The target was a peptide ABC transporter substrate-binding protein from Planctomycetia, possibly just one domain of it.

Target sequence: MVRQISEADWRILRQLEPIARDRFCDRILSEVVGRATDATVGSHERYLAVYRLLEKRDRALSDAFDGLRRSTAFLQLARMRSLGLITEEEFARFSPETRQVVAVFSGDSQA

Starting antibody Fv, with each chain numbered sequentially: VH: EVQLVESGGGLIQPGGSLRLSCAASGLTLSKYAISWVRQAPGKGLEWVSVLFTPSFMFYAGSVKGRFTISRDNSKNTLYLQMNSLRAEDTAVYYCARSRFEKGMDVWGQGTTVTVSS VL: DIQMTQSPSSLSASVGDRVTITCRASQSVNSYLNWYQQKPGKAPKLLIYAASSLQSGVPSRFSGSGSGTDFTLTISSLQPEDFATYYCQQEYEFPVFTFGPGTKVDIK

Predicted starting complex, target first:
């Protein structure tokens, strides 16, 4: 029988998830500001650019954060890490086993 | 050049056992998730098992309890131990490198298992 | 378990045609959906990963779209070498990386 994420690591992920989500939203909001304030583009075109940007970013947000549960934990942690939303110090808080599983998911393990 | 090569297929009677091997060259198996995928004659692809680490692996419901995935790092080889074989296990068995969010990007050529009286 | 379906199960088309194949999941798989091509007697070949990302070395006439439950593989101008069976595959739900049943593309 294969193991699920440990309860200790699950608690760490649950603590980090809202922080990572907020970081991603901060990045998205910075992009919105850039699009909205580009004086070289007309107001209607800027409005449409912001709309399209939010549509695209909402899919990435959903992929990383929606439906977080123990059975999806390793996948979603790997996604958060691949988006640069988890610092190396934060990642180091997870057990060696969890870090290895996530590294293997990414195809870039430090063996 | 990255290669995966399966071996160990053959003809076996129902209830028998076989061990498949997947030898890797150009990549270190312990750094990747590796799957077994099978294809019955004239049928589609069916995922069978994946190994992430020695303590983290999964099986399809149809093979759970009968098949065991494992790895020998010193030989850079993945194994599939198949016990209590059934006619429905007849298939070409592939090993494939699974990369998170990047699919199964390296496949072996397959080895054929036939379970028949 | 997430069930995957594909439509159509087979089709015939002429060289140069635009071909569209659909894949549906019984519940959302977000963008964790891959497409493979398999020619007779050969191993599958990855075409598209993450719903819409083109694998290295795959011709640009192949494209993928969709998210959630509904996905599409499109071949913009069918070539003789595209004669194959195409499979979708989800990688969202542990422990299962389920393939669709396949769509066979024959040349008319």
């Amino acid at each position: 029988m294969v193991r699920q994420i440990s309860e200790a690591d699950w608690r760490i992920l649950r603590q980090l998830e809202p922080i990572a989500r907020d970081r991603f939203c901060d990045r998205i909001l910075s992009e919105v500001v850039g699009r909205a304030t580009d004086a070289t583009v007309g107001s209607h075109e800027r409005y449409l650019a912001v709309y399209r940007l939010l549509e695209k970013r909402d899919r990435a947000l959903s992929d990383a954060f929606d439906g977080l549960r123990r059975s999806t934990a390793f996948l979603q942690l790997a996604r958060m890490r691949s988006l640069g939303l988890i610092t190396e110090e934060e990642f180091a808080r997870f057990s060696p086993e969890t870090r290895q599983v996530v590294a293997v998911f990414s195809g870039d393990s430090q063996a | 050049e990255v290669q995966l090569v399966e071996s160990g297929g053959g003809l076996i009677q129902p209830g028998g056992s076989l061990r498949l091997s997947c030898a890797a060259s150009g990549l270190t198996l312990s750094k990747y998730a590796i799957s077994w995928v099978r294809q019955a004659p004239g049928k589609g692809l069916e995922w069978v098992s994946v190994l992430f680490t020695p303590s983290f692996m999964f099986y399809a419901g149809s093979v759970k309890g009968r098949f065991t995935i494992s790895r020998d790092n010193s030989k850079n080889t993945l194994y599939l131990q198949m016990n209590s074989l059934r006619a429905e296990d007849t298939a070409v068995y592939y090993c494939a490198r699974s990369r998170f969010e990047k699919g199964m990007d390296v496949w072996g050529q397959g080895t054929t298992v036939t379970v028949s009286s | 378990d997430i069930q995957m379906t594909q439509s159509p199960s087979s089709l015939s088309a002429s060289v140069g045609d635009r071909v569209t194949i659909t894949c549906r999941a019984s519940q959302s798989v977000n963008s964790y959906l891959n497409w493979y091509q398999q020619k007779p007697g050969k191993a599958p070949k990855l075409l598209i990963y993450a719903a819409s990302s083109l694998q290295s070395g795959v011709p640009s006439r192949f494209s993928g779209s969709g998210s959630g439950t509904d996905f599409t593989l499109t071949i913009s101008s069918l070539q003789p070498e595209d004669f194959a069976t195409y499979y979708c595959q989800q990688e969202y739900e542990f422990p299962v990386f389920t393939f669709g049943p396949g769509t066979k593309v024959d040349i008319k």

Every structure and binding outcome here came from computational prediction, with nothing measured.

## Trial 1: light 91

The change was light p.Glu91Leu, and the predicted hold on the target became far tighter. Old and new residues alike, in CDR-L3, only grazed target Leu75. Nearby, heavy Phe100 gained target Ser106 and light Phe97 gained target Phe105, while heavy Phe52 left target Val104 and light Asn30 lost its hydrogen bond to the target's Ser62 backbone. Removing a charge beside a hydrophobic patch may have let the neighbors settle. This became the reference, the design to beat.

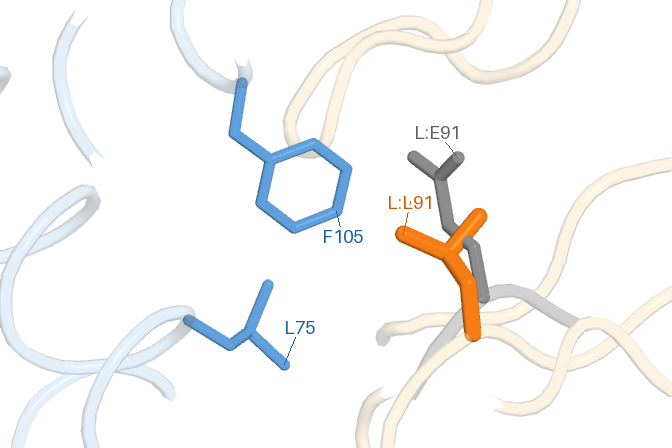
Light p.Glu91Leu is shown with target Leu75 and Phe105, the old side chain in gray, the new in orange and the target's residues in blue. Throughout, dashed lines are the polar contacts of just the one model drawn; the text follows the consensus of the predictions, so the two can differ.

## Trial 2: light 30

For light p.Asn30Leu, the predicted binding outlook was positive. In CDR-L1, asparagine had been hydrogen bonding to the backbone of target Asp66; leucine rested against target Asp63 instead. Light Tyr92 lost its bond to the Asp66 backbone too. Those contacts offered no clear explanation for the gain, but Leu30 joined the reference.

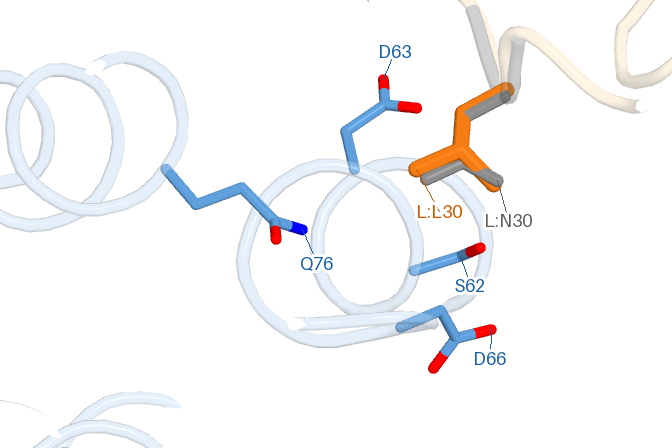
Light p.Asn30Leu is shown with target Ser62, Asp63 and Asp66.

## Trial 3: light 32

The light p.Tyr32Trp variant was compared with the reference, and its predicted binding was judged far worse. This CDR-L1 tyrosine had lain against target Asp63 and Leu75 and hydrogen bonded to the Asp63 backbone. Tryptophan kept the packing without the bond. Larger and lacking the hydroxyl, it probably fitted this partly polar site poorly, and it was dropped.

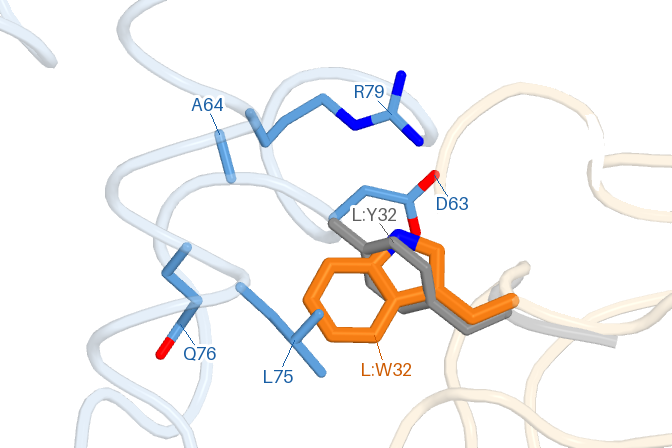
Light p.Tyr32Trp is shown with target Asp63, Leu75 and Arg79.

## Trial 4: heavy 33 and 56

When heavy p.Ala33Leu and p.Phe56Tyr were modeled together, the complex was strongly destabilized. Ala33, in CDR-H1, had touched target Phe105 and shared a backbone hydrogen bond with target Val104; leucine merely leaned on Val104. In CDR-H2, Tyr56 kept the phenylalanine's contacts with target Phe74 and Val101 but lost Arg3. Crowding at 33 or a hydroxyl in greasy surroundings at 56 could have been responsible. Neither was kept.

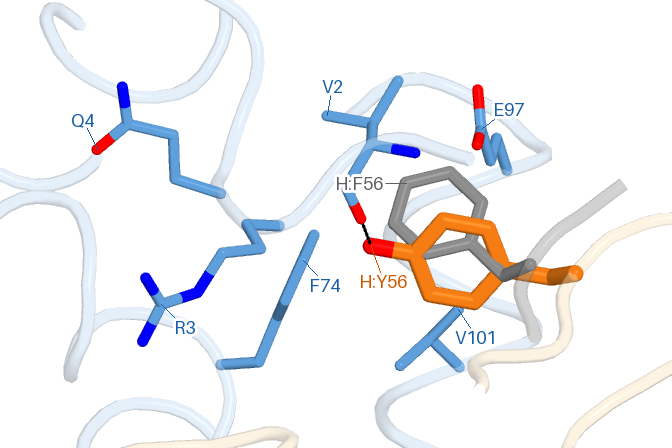
Heavy p.Phe56Tyr is shown with target Arg3, Phe74 and Val101.

## Trial 5: heavy 32

Next came heavy p.Tyr32Arg, and the predicted hold was looser. The CDR-H1 tyrosine had rested on target Gly107, whereas arginine hydrogen bonded to the target backbone at Gly107 and Ser109. Meanwhile heavy Ala33 lost its bond to target Val104, and both it and light Phe97 came off target Phe105. The new bonds perhaps came at the cost of seating nearer the center. The reference stood.

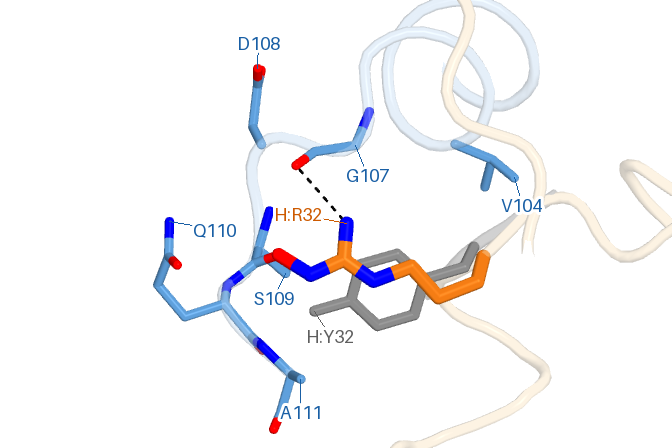
Heavy p.Tyr32Arg is shown with target Val104, Gly107 and Ser109.

## Trial 6: heavy 100 and light 32

With heavy p.Phe100Val and light p.Tyr32Trp, the computed binding outlook was strongly negative. Phe100, in CDR-H3, had spanned target Leu75, Ala78, Arg79, Phe105 and Ser106. The smaller valine lost only Ser106 and preserved the backbone hydrogen bond to Phe105. Light Trp32 kept the bond to target Asp63 this time, but its packing moved from Asp63 and Leu75 to Arg79, while light Phe94 picked up Leu75. Tryptophan alone had already cost heavily, so valine's share was unclear. Both were discarded.

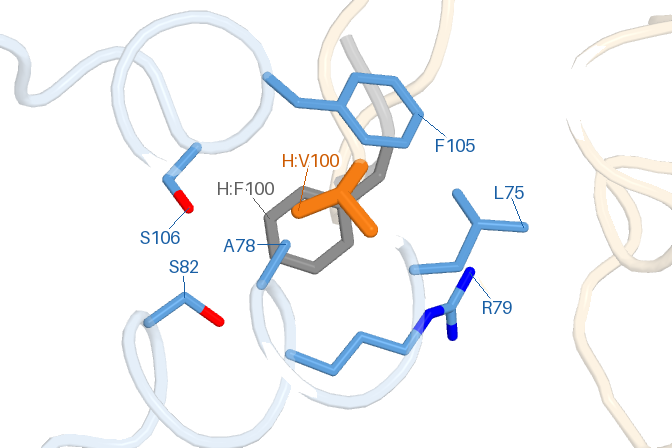
Heavy p.Phe100Val is shown with target Leu75, Ala78, Arg79, Phe105 and Ser106.

## Trial 7: light 30

Set against the reference, light p.Leu30Trp was predicted to bind worse. Leucine had touched just target Asp63. Tryptophan spread over Ser62, Asp66 and Gly67 as well, and light Tyr92 gained a hydrogen bond to the target's Gly67 backbone. So why the decline? The contacts did not say, though a big ring may have suited this polar, acidic stretch badly. Leucine stayed.

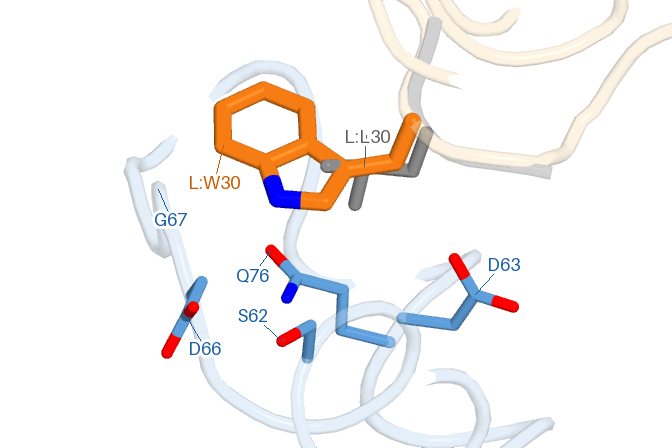
Light p.Leu30Trp is shown with target Ser62, Asp63, Asp66 and Gly67.

## Trial 8: heavy 55 and light 32

Modeling heavy p.Ser55Asn with light p.Tyr32Trp gave a much less stable complex. Ser55, in CDR-H2, had hydrogen bonded to target Glu97, but asparagine found no lasting partner. Light Trp32 still lay on target Asp63 and Leu75, again without the backbone bond. The tryptophan could have accounted for the decline by itself, leaving asparagine's effect unresolved. Neither went forward.

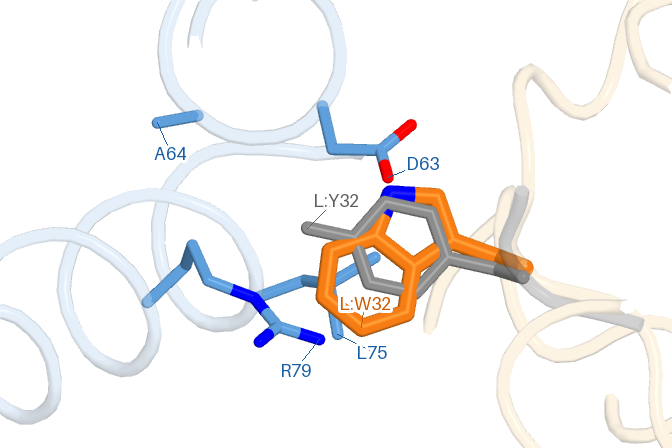
Light p.Tyr32Trp is shown with target Asp63, Ala64, Leu75 and Arg79.

## Trial 9: heavy 100 and light 30

The changes were heavy p.Phe100Thr and light p.Leu30Met, and the predicted grip loosened. Of the phenylalanine's broad footprint, threonine kept only the packing on target Phe105, losing even the backbone bond. Methionine touched target Asp66 in place of Asp63. Heavy Ala33 and light Phe97 also left target Phe105, and light Phe94 left target Phe74. A small polar residue plausibly underfilled the hydrophobic center, though methionine may have contributed. The pair was set aside.

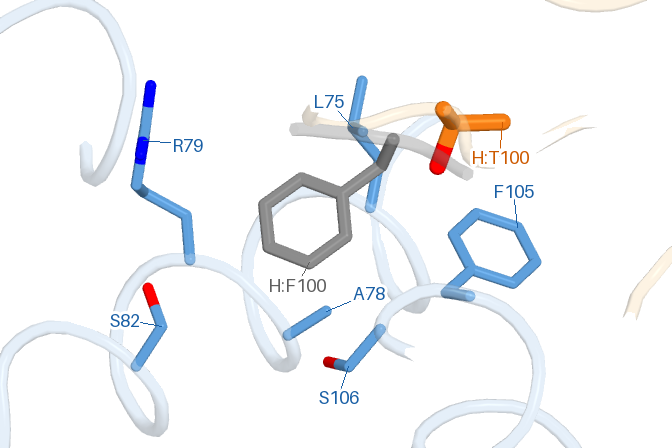
Heavy p.Phe100Thr is shown with target Leu75, Ala78, Arg79 and Phe105.

## Trial 10: light 92 and 97

For light p.Tyr92Leu with p.Phe97Trp, both in CDR-L3, the modeled binding outlook was favorable. Each kept its partner: Leu92 met target Thr72, and Trp97 met target Phe105. Heavy Ala33 lost Phe105, and heavy Phe100 lost target Leu75. The broader indole may have covered Phe105 better, or leucine may have fitted more easily beside Thr72; the trial could not separate the two. Both entered the reference.

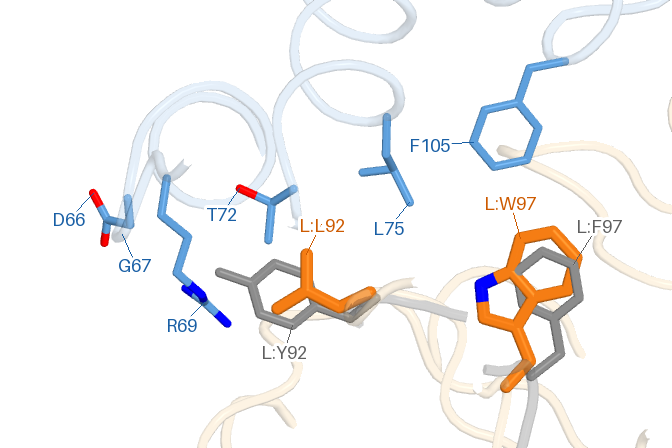
Light p.Tyr92Leu and p.Phe97Trp are shown with target Thr72, Leu75 and Phe105.

## Trial 11: light 94

The light p.Phe94Met variant was weighed against this reference, and its predicted binding was about equivalent. The CDR-L3 phenylalanine had contacted target Phe74 and Phe105, while methionine reached only Phe105. A flexible hydrophobic side chain apparently served as well as a ring here. With nothing gained, Phe94 remained.

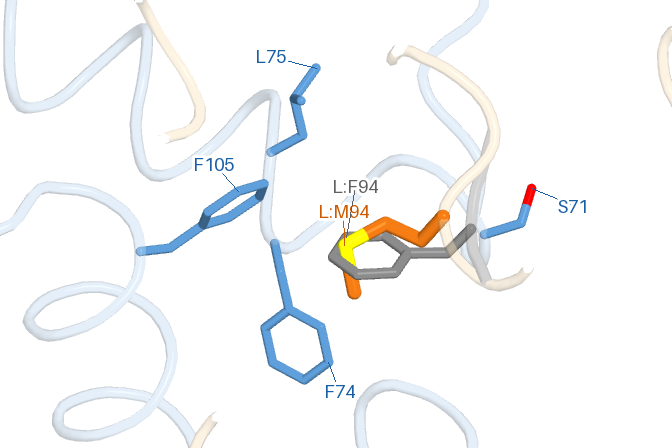
Light p.Phe94Met is shown with target Phe74 and Phe105.

## Trial 12: heavy 58 and light 94

When heavy p.Phe58Asn and light p.Phe94Val were modeled, the complex was essentially unaffected. In CDR-H2, Asn58 kept the phenylalanine's contact with target Arg3, bonded to its backbone and reached target Val2. Heavy Lys64, in the framework, gained packing against target Met1. Light Val94 traded target Phe74 for Leu75 and retained Phe105. Both sites seemed tolerant, although opposing effects could have canceled. The reference was unchanged.

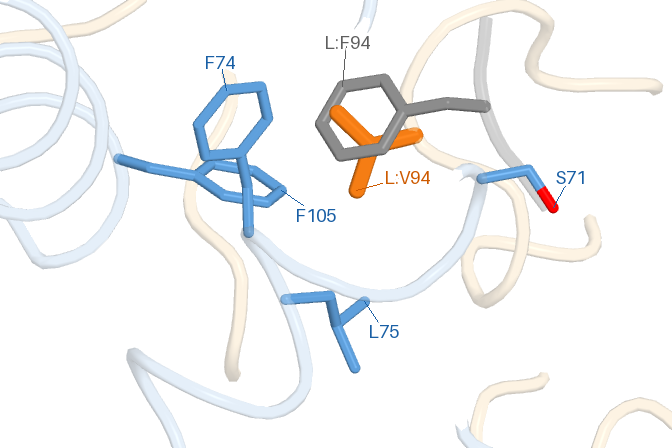
Light p.Phe94Val is shown with target Phe74, Leu75 and Phe105.

## Trial 13: heavy 32

Here the substitution was heavy p.Tyr32Met, and the predicted hold was neither tighter nor looser. Methionine gave up the tyrosine's contact with target Gly107 and only brushed target Val104. That suggested Gly107 contributed little, and that arginine's earlier penalty came from its charge or its effect on neighbors. Tyrosine was retained.

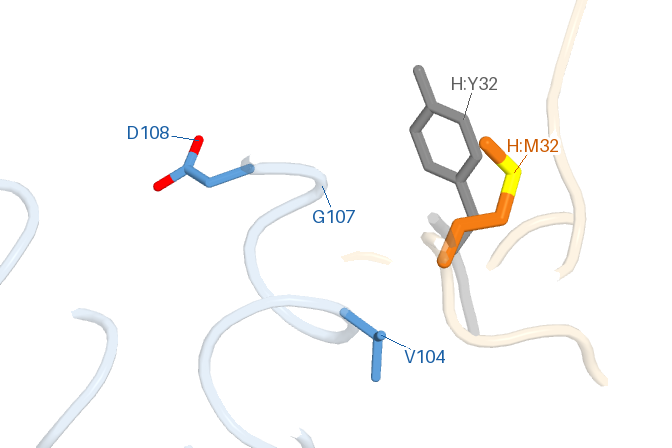
Heavy p.Tyr32Met is shown with target Val104 and Gly107.

## Trial 14: heavy 53

With heavy p.Thr53Arg, the expected binding outlook was negative. Threonine and arginine both lay against target Gln100, but heavy Ser55, close by in CDR-H2, lost its hydrogen bond to target Glu97. Arginine formed no salt bridge with that glutamate, and its length may have disturbed the loop. It was not adopted.

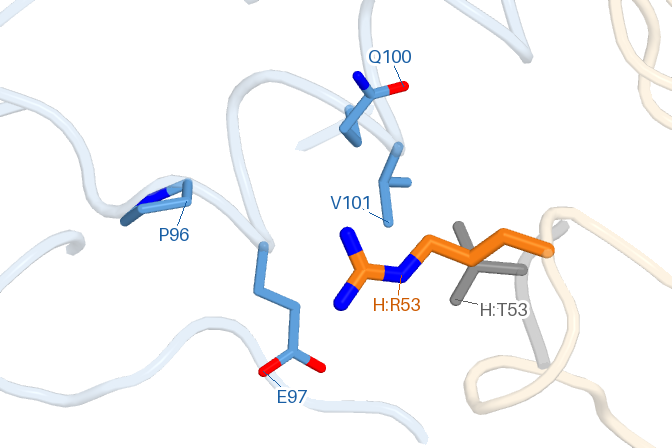
Heavy p.Thr53Arg is shown with target Glu97 and Gln100.

## Trial 15: light 32

Compared with the reference, light p.Tyr32Arg was predicted to bind far worse. By now the tyrosine was hydrogen bonding to target Arg79, besides its Asp63 bond and its packing on Asp63 and Leu75. Arginine kept only a glancing touch on Leu75. Heavy Phe100 and light Phe94 gained that leucine, while heavy Ser55 lost its bond to target Glu97. Losing the ring and placing a positive charge near Arg79 probably both hurt. Tyrosine stayed.

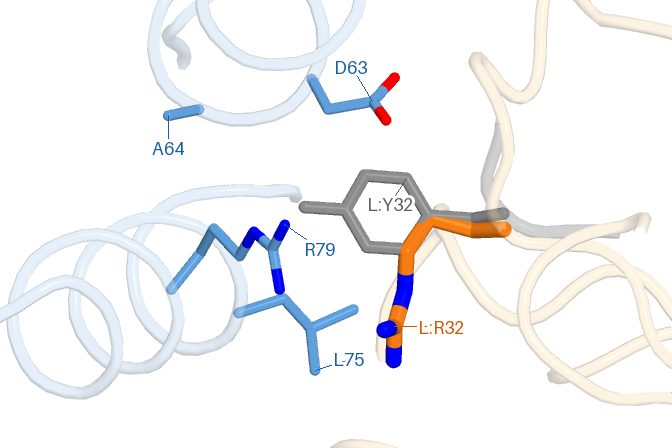
Light p.Tyr32Arg is shown with target Asp63, Leu75 and Arg79.

## Trial 16: light 92

When light p.Leu92Phe was modeled, the complex was about as stable as before. Phenylalanine extended leucine's contact with target Thr72 to Leu75 and Gln76, and heavy Phe100 regained Leu75. The extra contact brought no evident benefit, suggesting that this site accepted either hydrophobic shape. The reference kept leucine.

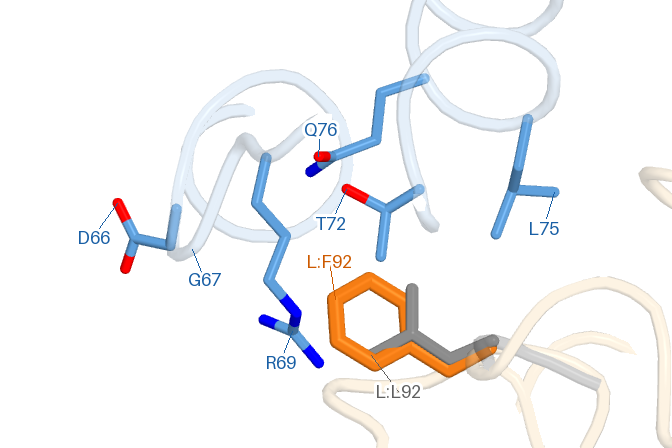
Light p.Leu92Phe is shown with target Thr72, Leu75 and Gln76.

## What the predictions favored

The best design came from trial 10 and carried light p.Asn30Leu, p.Glu91Leu, p.Tyr92Leu and p.Phe97Trp. It was predicted to bind far better than the start, with a confidently modeled interface.

Final sequence: VH: EVQLVESGGGLIQPGGSLRLSCAASGLTLSKYAISWVRQAPGKGLEWVSVLFTPSFMFYAGSVKGRFTISRDNSKNTLYLQMNSLRAEDTAVYYCARSRFEKGMDVWGQGTTVTVSS VL: DIQMTQSPSSLSASVGDRVTITCRASQSVLSYLNWYQQKPGKAPKLLIYAASSLQSGVPSRFSGSGSGTDFTLTISSLQPEDFATYYCQQLLEFPVWTFGPGTKVDIK

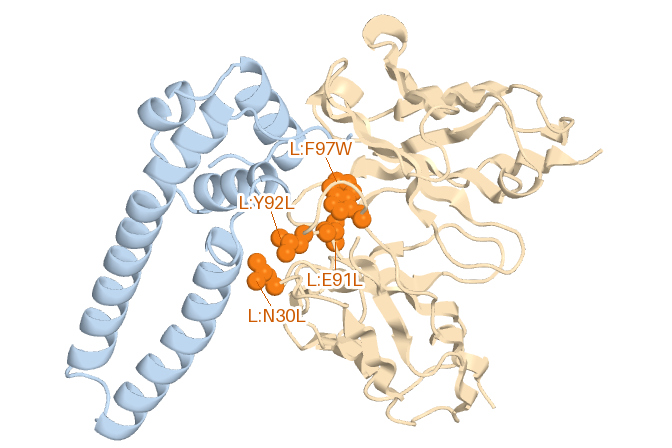
The whole final complex is shown with the target in pale blue, the binder in pale orange and the side chains that differ from the start as orange spheres.

So what did this target want? The predictions favored hydrophobic cover around target Phe105, supplied by heavy Phe52 and Phe100 and light Phe94 and Trp97, with heavy Phe56 on target Phe74 and Val101. Beside target Leu75, they strongly preferred leucine to glutamate at light 91. The clearest requirement was tyrosine at light 32, whose ring and hydrogen bonding suited target Asp63, Leu75 and Arg79. Light 30 did best with leucine.

Around the edge, the favored design paired heavy Ser55 with target Glu97 and light Glu93 with target Arg69, though neither pairing was tested in isolation. Light 92 and 94 accepted different hydrophobic side chains, and heavy 32 accepted methionine.

The predictions argued against tryptophan at light 30 or 32, and against arginine at light 32, heavy 32 or heavy 53. More tentatively, since these changes came only in pairs, they discouraged shrinking heavy Phe100 or enlarging heavy Ala33, Ser55 or Phe56. Overall, they favored side chains suited to their surroundings over those that simply touched more of the target.